User: The target is coenzyme A pyrophosphatase (CoAse) from Peptoniphilaceae.

Target sequence: MKFEKIKNIVRDSPSVPIDINHRYSVLIPFIEIGGEPHLLYELRSKTLKNQPGEICFPGGRIEKGEEIIDAAARETCEELLINPEDIEIYGEGDYLINPYGSILYSVVGKLNVDFKSIKPSAGEVEDVFTIPFNYFMEKPPKSYEVKFDARRDKYFPYELIPNGKNYKFKKSKDNVLFYQYKGMIIWGFTAKMTYNFIKKIKKNL

Starting minibinder: GMEKYFVNVFVHTIDANGEEEFYSFSTFIDAPEDLDDDELFDYLYEEIDVILEEMYDDEVILSVAIDFAIPVSDPDLDFN

Computed backbone of the complex, before any changes:
Amino acid sequence: MKFEKIKNIVRDSPSVPIDINHRYSVLIPFIEIGGEPHLLYELRSKTLKNQPGEICFPGGRIEKGEEIIDAAARETCEELLINPEDIEIYGEGDYLINPYGSILYSVVGKLNVDFKSIKPSAGEVEDVFTIPFNYFMEKPPKSYEVKFDARRDKYFPYELIPNGKNYKFKKSKDNVLFYQYKGMIIWGFTAKMTYNFIKKIKKNL
Amino acid sequence: GMEKYFVNVFVHTIDANGEEEFYSFSTFIDAPEDLDDDELFDYLYEEIDVILEEMYDDEVILSVAIDFAIPVSDPDLDFN
């Protein structure tokens, strides 16, 4: 292979994150209840292949050529069966890199509809509910340290690495956060997104 | 006796179109109380295999990982 061909391939190829197979975008949606800000959450349908029956923000996969904000808005409209003009975008929030091959972006916004009028898509969403934003401002999540030893193939070539079988591999996971509100349990990425958004708000008061 | 665990699982598959998919799900699994960690995870993986055959029967499973297993009796959580 000639150097000029290699150079052109490098120059013409976009830089991409290694081992990221999918990009997702969620909306962190405010909704007004009795003059007060609430966050809206979905209970995912039990028939879904991903996170069935889990509590989450509206959102989904970013399609090829789609922008982060547009994906969050589109998925929210599809799942809550509301119109794009009902969503007031505030901006992009923090993002999370999932060690299992994805990036989860967040978008912050407000739903300018009456909560009682929301009739979510039955094939995707089992139910919707809201939590007062002030609840999160006052109540930290519970944190559980989880340790997970890596399981390796029985043919893993320990002889090719320093210290062989005594090599100190990094832990795969550190902490899992849980919020509990009126019997509803929010954990995992949704709790982590919520917690980090609350931290950002508190830091800038 | 048996102890109930709240278990979260990551699943990596290939669908019929050759596209890689990354899923997760959570479930409750009853496991014997007197298992050490290795025995517990082996037991949980066997129970999980049954669930995978039902949920992802149209895809090829490449890998499975237990994200966590938390006993339901944990005093800091209310799973009821």
């Amino acid at each position: 292979m000639k150097f000029e061909k290699i150079k052109n391939i490098v120059r013409d190829s976009p830089s991409v994150p290694i081992d990221i197979n999918h990009r997702y975008s969620v909306l962190i949606p405010f909704i007004e209840i009795g003059g007060e800000p609430h966050l809206l959450y979905e209970l995912r349908s039990k028939t879904l292949k991903n996170q069935p029956g889990e509590i989450c923000f509206p959102g989904g996969r970013i399609e090829k050529g789609e922008e982060i904000i547009d994906a969050a808005a589109r998925e929210t409209c599809e799942e809550l069966l509301i119109n794009p003009e009902d969503i007031e975008i505030y901006g992009e929030g923090d993002y999370l890199i999932n060690p299992y091959g994805s990036i989860l972006y967040s978008v912050v916004g407000k739903l300018n509809v009456d909560f009682k009028s929301i009739k979510p898509s039955a094939g995707e969403v089992e139910d919707v509910f809201t939590i007062p934003f002030n609840y999160f401002m006052e109540k930290p999540p519970k944190s559980y340290e989880v340790k997970f030893d890596a399981r390796r193939d029985k043919y893993f070539p320990y002889e090719l690495i320093p210290n062989g079988k005594n090599y100190k591999f990094k832990k795969s996971k550190d902490n899992v956060l849980f919020y509990q509100y009126k019997g509803m349990i929010i954990w995992g990425f949704t709790a982590k997104m919520t917690y980090n958004f609350i931290k950002k708000i508190k830091k800038n008061l | 006796g048996m102890e109930k665990y709240f278990v979260n699982v990551f699943v990596h598959t290939i669908d019929a179109n050759g596209e890689e998919e990354f899923y997760s799900f959570s479930t409750f699994i009853d496991a014997p109380e007197d298992l050490d960690d290795d025995e517990l995870f082996d037991y949980l993986y066997e129970e999980i295999d049954v669930i995978l055959e039902e949920m992802y029967d149209d895809e090829v499973i490449l890998s499975v990982a237990i994200d966590f297993a938390i006993p339901v009796s944990d005093p800091d959580l209310d799973f009821n």

Advisor: All structures and outcomes here are predictions from a structural model, plausible but not verified by measurement.

User: The first trial is P75M, in a binder loop where Pro75 has no steady contact with the target. I'm worried it might wreck binding. Should I be?

Advisor: No, it is predicted to enhance binding, and this design becomes the current lead. Met75 packs against the target's Tyr144 and Phe178, probably because its long, flexible, nonpolar side chain reaches rings that proline cannot. Nearby, the binder's Asp76 and Leu77 stop packing on Tyr144. Farther off, its Asp37 and Phe41 pick up the target's Lys147.

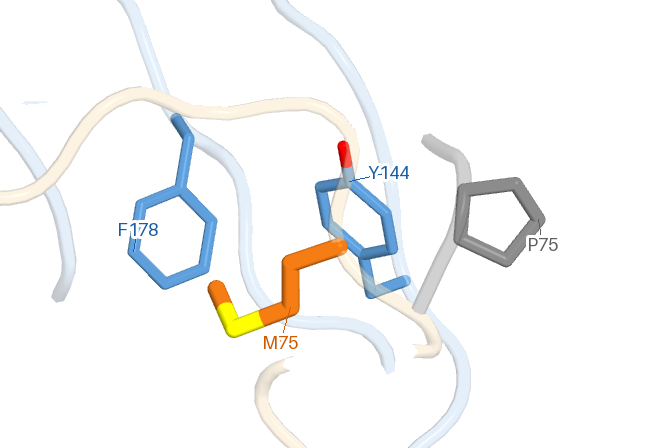
P75M beside the target's Tyr144 and Phe178, with the old binder laid onto the new pose, the old side chain gray, the new one orange and target residues blue. In every panel, a dashed line is a polar contact in that particular model; the text follows the consensus of the predictions, so the two can differ.

User: The binder's Ala69, in its third strand, shares a backbone hydrogen bond with the target's Lys147. Is binding worse or better with A69V?

Advisor: Neither; predicted binding is essentially unchanged, so the current lead stays. Val69 keeps that bond, which runs between main chains and seems indifferent to a slightly larger nonpolar side chain.

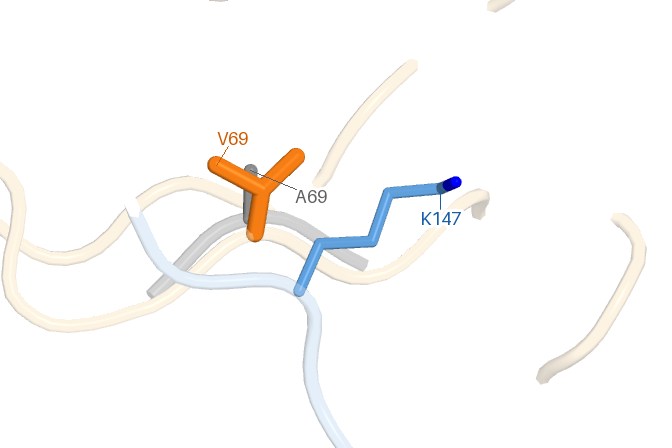
A69V with the target's Lys147.

User: Next door, the binder's Phe68 rests on the target's Val146, Val176 and Trp187. Tell me whether F68Y leaves binding better or worse than in the current lead.

Advisor: Neither; the two look about equal in the model, and the mutation is not kept. Tyr68 holds both valines but loses Trp187, which gains a hydrogen bond from the binder's Ser26 instead. These shifts may roughly cancel.

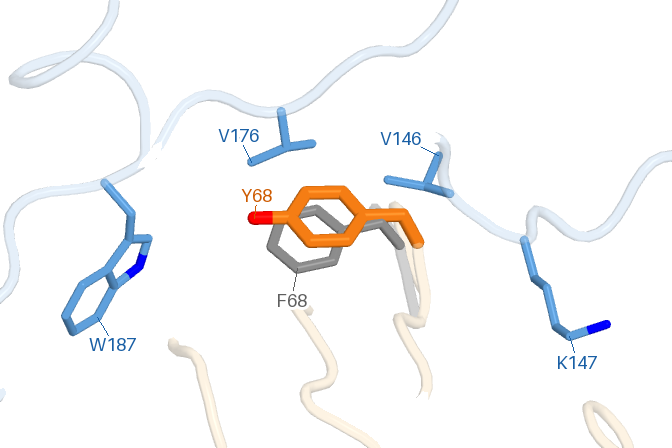
F68Y among the target's Val146, Lys147, Val176 and Trp187.

User: The next trial pairs Y56F with A69E. The binder's loop residue Tyr56 lies against the target's Lys49 and hydrogen bonds to its backbone, while Ala69 has its backbone bond to Lys147. Should I fear for binding?

Advisor: Yes, it is predicted to be far worse, so both are dropped. Phe56 lacks the hydroxyl for the hydrogen bond and only grazes Lys49. Glu69 loses the backbone bond, and the binder's Asp37 and Phe41 also let go of Lys147. Loosening two separate anchors could explain the damage, but each mutation's share is unknown.

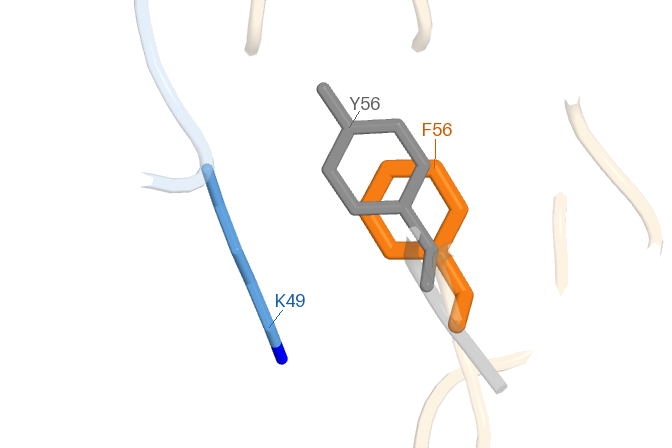
Y56F with the target's Lys49.

User: Phe41, on the binder's helix, packs against the target's Lys147, Phe148 and Asp149. Is binding worse or better with F41Y?

Advisor: Neither; the prediction hardly moves, and the current lead stands. Yet Tyr41 has no steady target contact, and the salt bridge from the binder's Asp37 to Lys147 disappears. This patch probably contributes little.

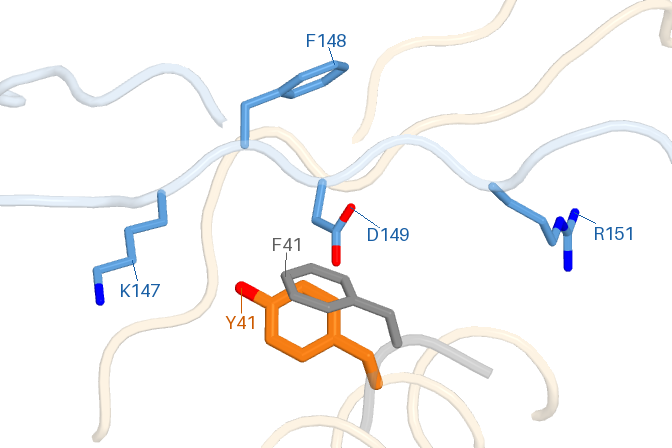
F41Y near the target's Lys147, Phe148, Asp149 and Arg151.

User: On the same helix, Asp38 packs against the target's Arg151 and forms a salt bridge with it. Tell me whether D38E helps or hurts.

Advisor: Neither; computed binding is about equal, so Asp38 stays. The longer Glu38 keeps the charge but no longer holds Arg151. The bridge seems dispensable, as salt bridges often are when water competes for both partners.

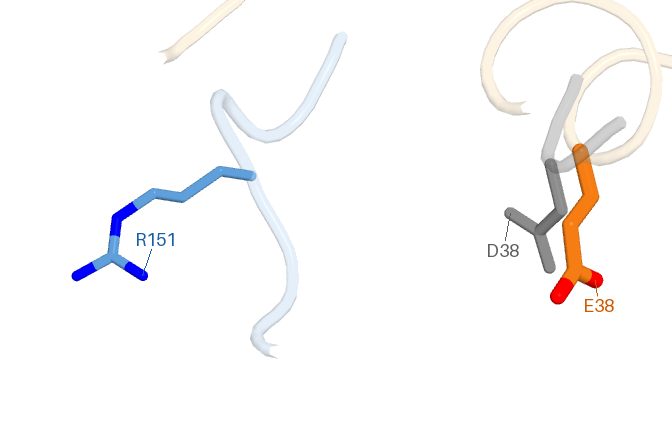
D38E with the target's Arg151.

User: Now Y23Q with D74L. Tyr23, in the binder's second strand, packs on the target's Lys49 and Asn50, and its loop residue Asp74 just brushes the target's Tyr144. Might these spoil binding?

Advisor: Yes, binding is predicted to worsen, and neither is kept. Gln23 and Leu74 touch the same residues as before, so the contacts don't explain the drop. Glutamine may cover the lysine less well than a broad ring, though D74L could also be responsible.

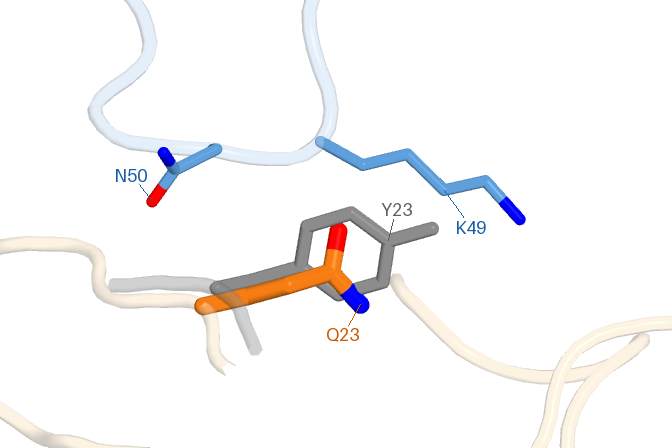
Y23Q with the target's Lys49 and Asn50.

User: Is binding worse or better with Y23E alone, replacing that same ring against Lys49 and Asn50?

Advisor: Far worse, by prediction, so Tyr23 stays. Glu23 still touches both, but the binder's Tyr56 loses its hydrogen bond to Lys49, and its Asp58 loses a salt bridge to that lysine. An acid near a lysine sounds attractive, but the binder already has Asp58 and Glu59 there. The ring probably helps organize this cluster, and another negative charge may disrupt it further.

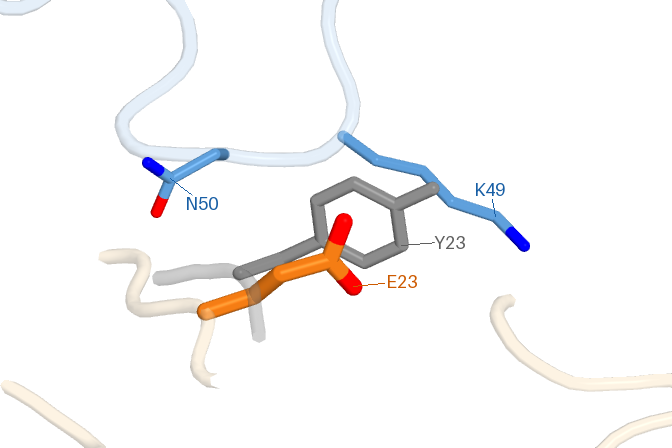
Y23E with the target's Lys49 and Asn50.

User: Next come L52A and L77I. The binder's helical Leu52 has no steady target contact, and its loop residue Leu77 packs on the target's Phe178 and Gln180. Tell me whether the pair beats the current lead or falls behind.

Advisor: It is predicted to bind better and becomes the current lead. Ile77 keeps Phe178 and trades polar Gln180 for the target's nonpolar Ile185, plausibly a better match. Ala52 stays off the target, but the helix's contacts shift: the binder's Asp37 and Phe41 release Lys147, while its Asp49 forms a salt bridge with Arg151. The backbone of its Val64 also bonds to that arginine. Either mutation, or both, could supply the gain.

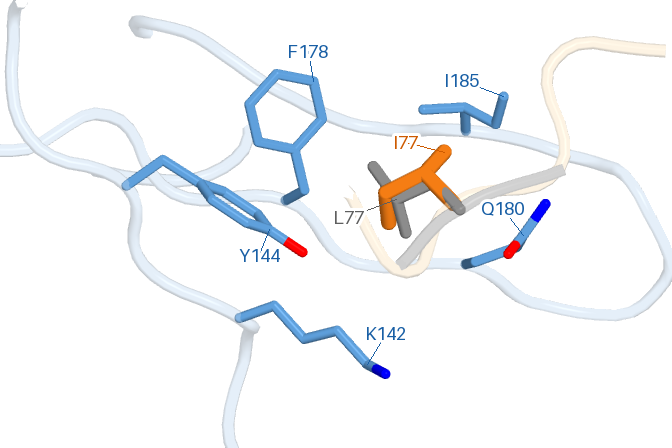
L77I among the target's Lys142, Tyr144, Phe178, Gln180 and Ile185.

User: In that binder loop, Met75 lies on the target's Tyr144 and Phe178, and Phe79 on its Ile185. Should I worry about M75I with F79E?

Advisor: Yes, the model expects weaker binding, so both are discarded. The shorter Ile75 reaches only Phe178, charged Glu79 makes no steady contact, and the binder's Ile77 slips off Phe178. Poorer coverage of this hydrophobic surface is the likely cause, though the two mutations can't be separated.

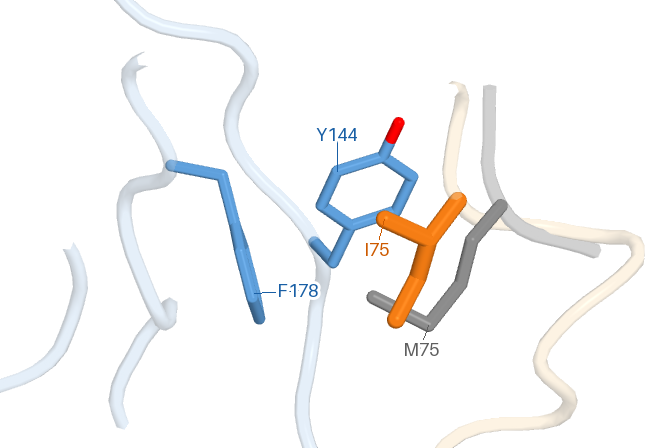
M75I with the target's Tyr144 and Phe178.

User: Phe10, in the binder's first strand, packs on the target's Tyr100 and Phe189. Is binding worse or better with F10I?

Advisor: Neither; it is modelled as about the same, and Phe10 remains. Ile10 keeps Tyr100 but misses Phe189, while the binder's Asp67 gains a hydrogen bond to Tyr100. A smaller hydrophobic side chain appears sufficient here.

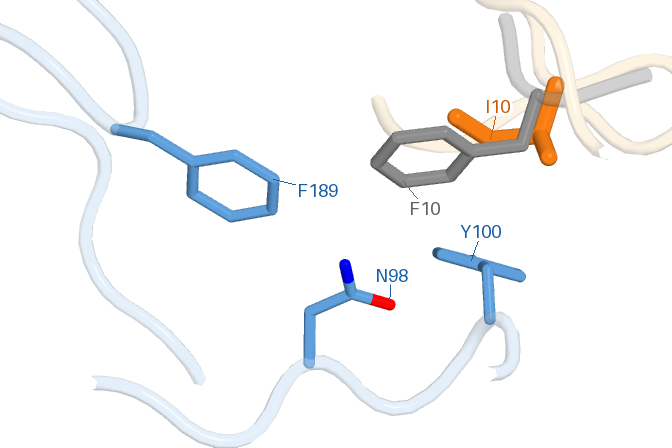
F10I near the target's Asn98, Tyr100 and Phe189.

User: Back to the binder's Met75, spanning Tyr144 and Phe178. Tell me whether M75H leaves binding better or worse.

Advisor: Worse, the model says, so methionine stays. His75 touches only Tyr144. The binder's Asp76 also loses its backbone hydrogen bond to the target's Lys142, and its Phe79 leaves Ile185. Of the residues tried at 75, only methionine contacts both rings, which suggests that reach and flexibility matter.

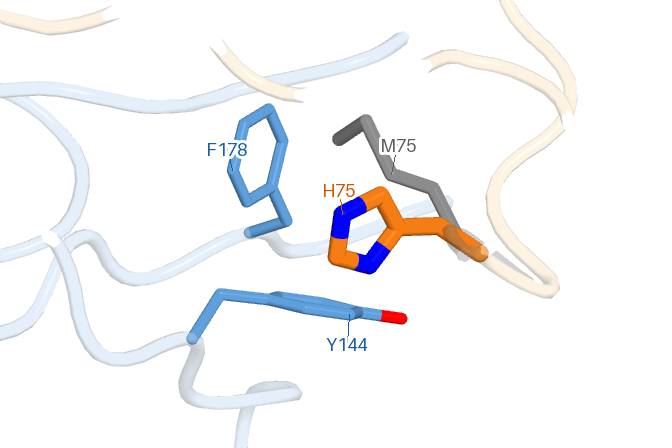
M75H with the target's Tyr144 and Phe178.

User: Now F6Y with S24Y. The binder's Phe6 sits on the target's Phe178 and Trp187, and its Ser24 makes backbone hydrogen bonds with the target's Asn50 and Gln51. Could these harm binding?

Advisor: Yes, predicted binding falls, and the current lead stands. The old contacts all survive, Tyr6 adds a hydrogen bond to Trp187, and Tyr24 adds packing on the target's Tyr100 and Phe189. The contacts therefore don't account for the loss; crowding or a partly buried hydroxyl at either position is only a guess.

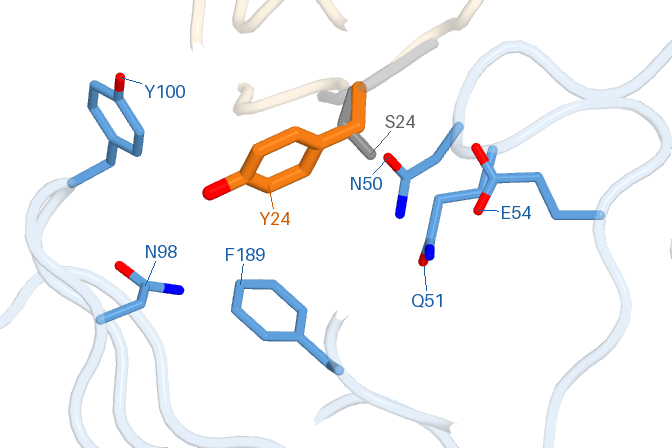
S24Y among the target's Asn50, Gln51, Glu54, Asn98, Tyr100 and Phe189.

User: The binder's Ile70 packs on the target's Tyr144, and its Ile77 on Phe178 and Ile185. Is binding worse or better with I70R plus I77F?

Advisor: It is expected to be worse, so neither carries forward. Arg70 still meets Tyr144. Phe77 spreads over the target's Lys142, Tyr144, Phe178 and Gln180 but leaves Ile185, and the binder's Phe68 shifts from Val146 and Trp187 toward Tyr144 and Phe178. The extra bulk, or the new charge, may unsettle the hydrophobic packing.

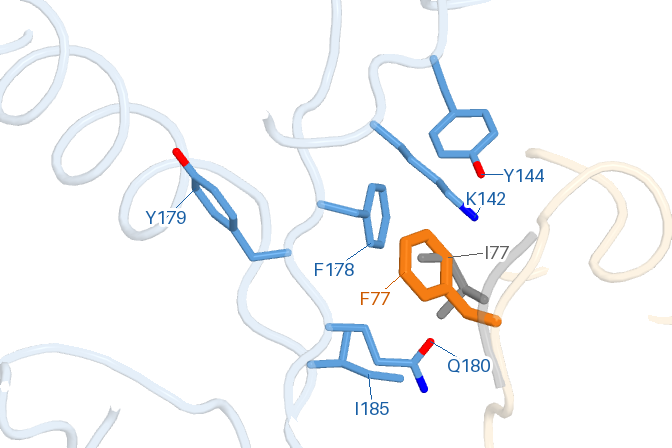
I77F among the target's Lys142, Tyr144, Phe178, Tyr179, Gln180 and Ile185.

User: The binder's loop residue Leu35 has no steady target contact, and its helical Asp49 forms the salt bridge with Arg151. Tell me how L35V with D49E compares with the current lead.

Advisor: Predicted binding looks about equal, and they are not adopted. Neither new residue holds the target, and the binder's Tyr45 and Val64 also lose Arg151. As with D38E, gripping this arginine seems optional.

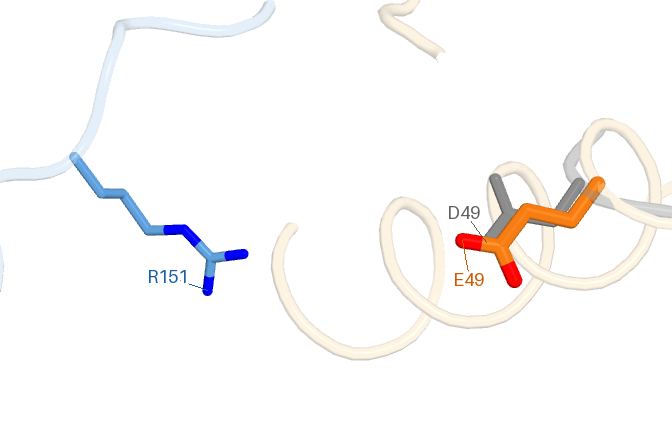
D49E with the target's Arg151.

User: What about F6L with E59D? The binder's Phe6 packs on Phe178 and Trp187, and its Glu59 forms a salt bridge with the target's Lys49. Should I be worried?

Advisor: Yes, binding is predicted to weaken, so both are left out. Leu6 keeps Phe178 but loses Trp187. Asp59 retains its salt bridge, but the neighboring Asp58 loses its own. Either the missing ring or the looser hold on Lys49 could be the cause.

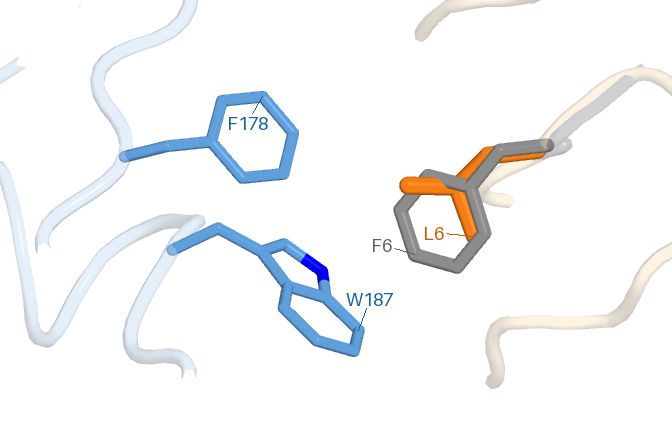
F6L with the target's Phe178 and Trp187.

User: Which design comes out best overall?

Advisor: The one carrying L52A, P75M and L77I. It is predicted to bind far better than the starting design, with a confidently modelled interface.

Final sequence: GMEKYFVNVFVHTIDANGEEEFYSFSTFIDAPEDLDDDELFDYLYEEIDVIAEEMYDDEVILSVAIDFAIPVSDMDIDFN

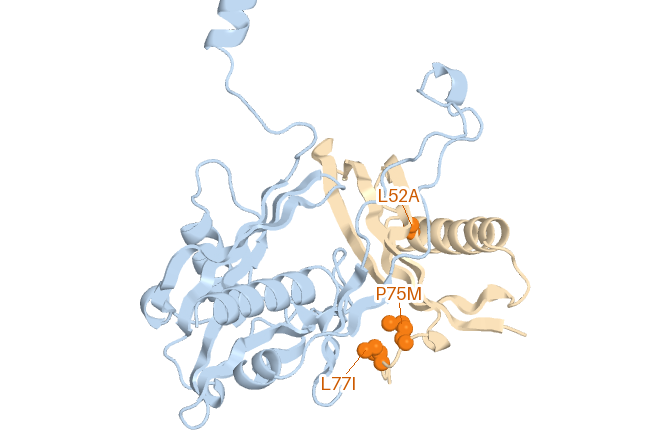
The whole final complex, with the target pale blue, the binder pale orange and side chains that differ from the start as orange spheres.

User: So what does this target want from a binder?

Advisor: The predictions favor well-fitted nonpolar side chains over the target's Tyr144, Phe178, Ile185 and Trp187. The clearest case is a long, flexible methionine at binder position 75. Phe6, Ile70, Ile77 and Phe79 complete that surface, though each was varied only alongside another mutation.

Around the target's Lys49, they favor the binder's aromatic Tyr23, supported by Tyr56 with its hydroxyl and the acidic Asp58 and Glu59, while Ser24 bonds to the target's Asn50 and Gln51 through its backbone. There is more freedom at binder positions 10, 68 and 69, which accept conservative swaps, and in the helix contacts with the target's Lys147 and Arg151.

The models argue most directly against glutamate at binder position 23 and histidine at 75. More tentatively, they disfavor charges at 69, 70 or 79 and large rings at 24 or 77, even when those rings touch more of the target.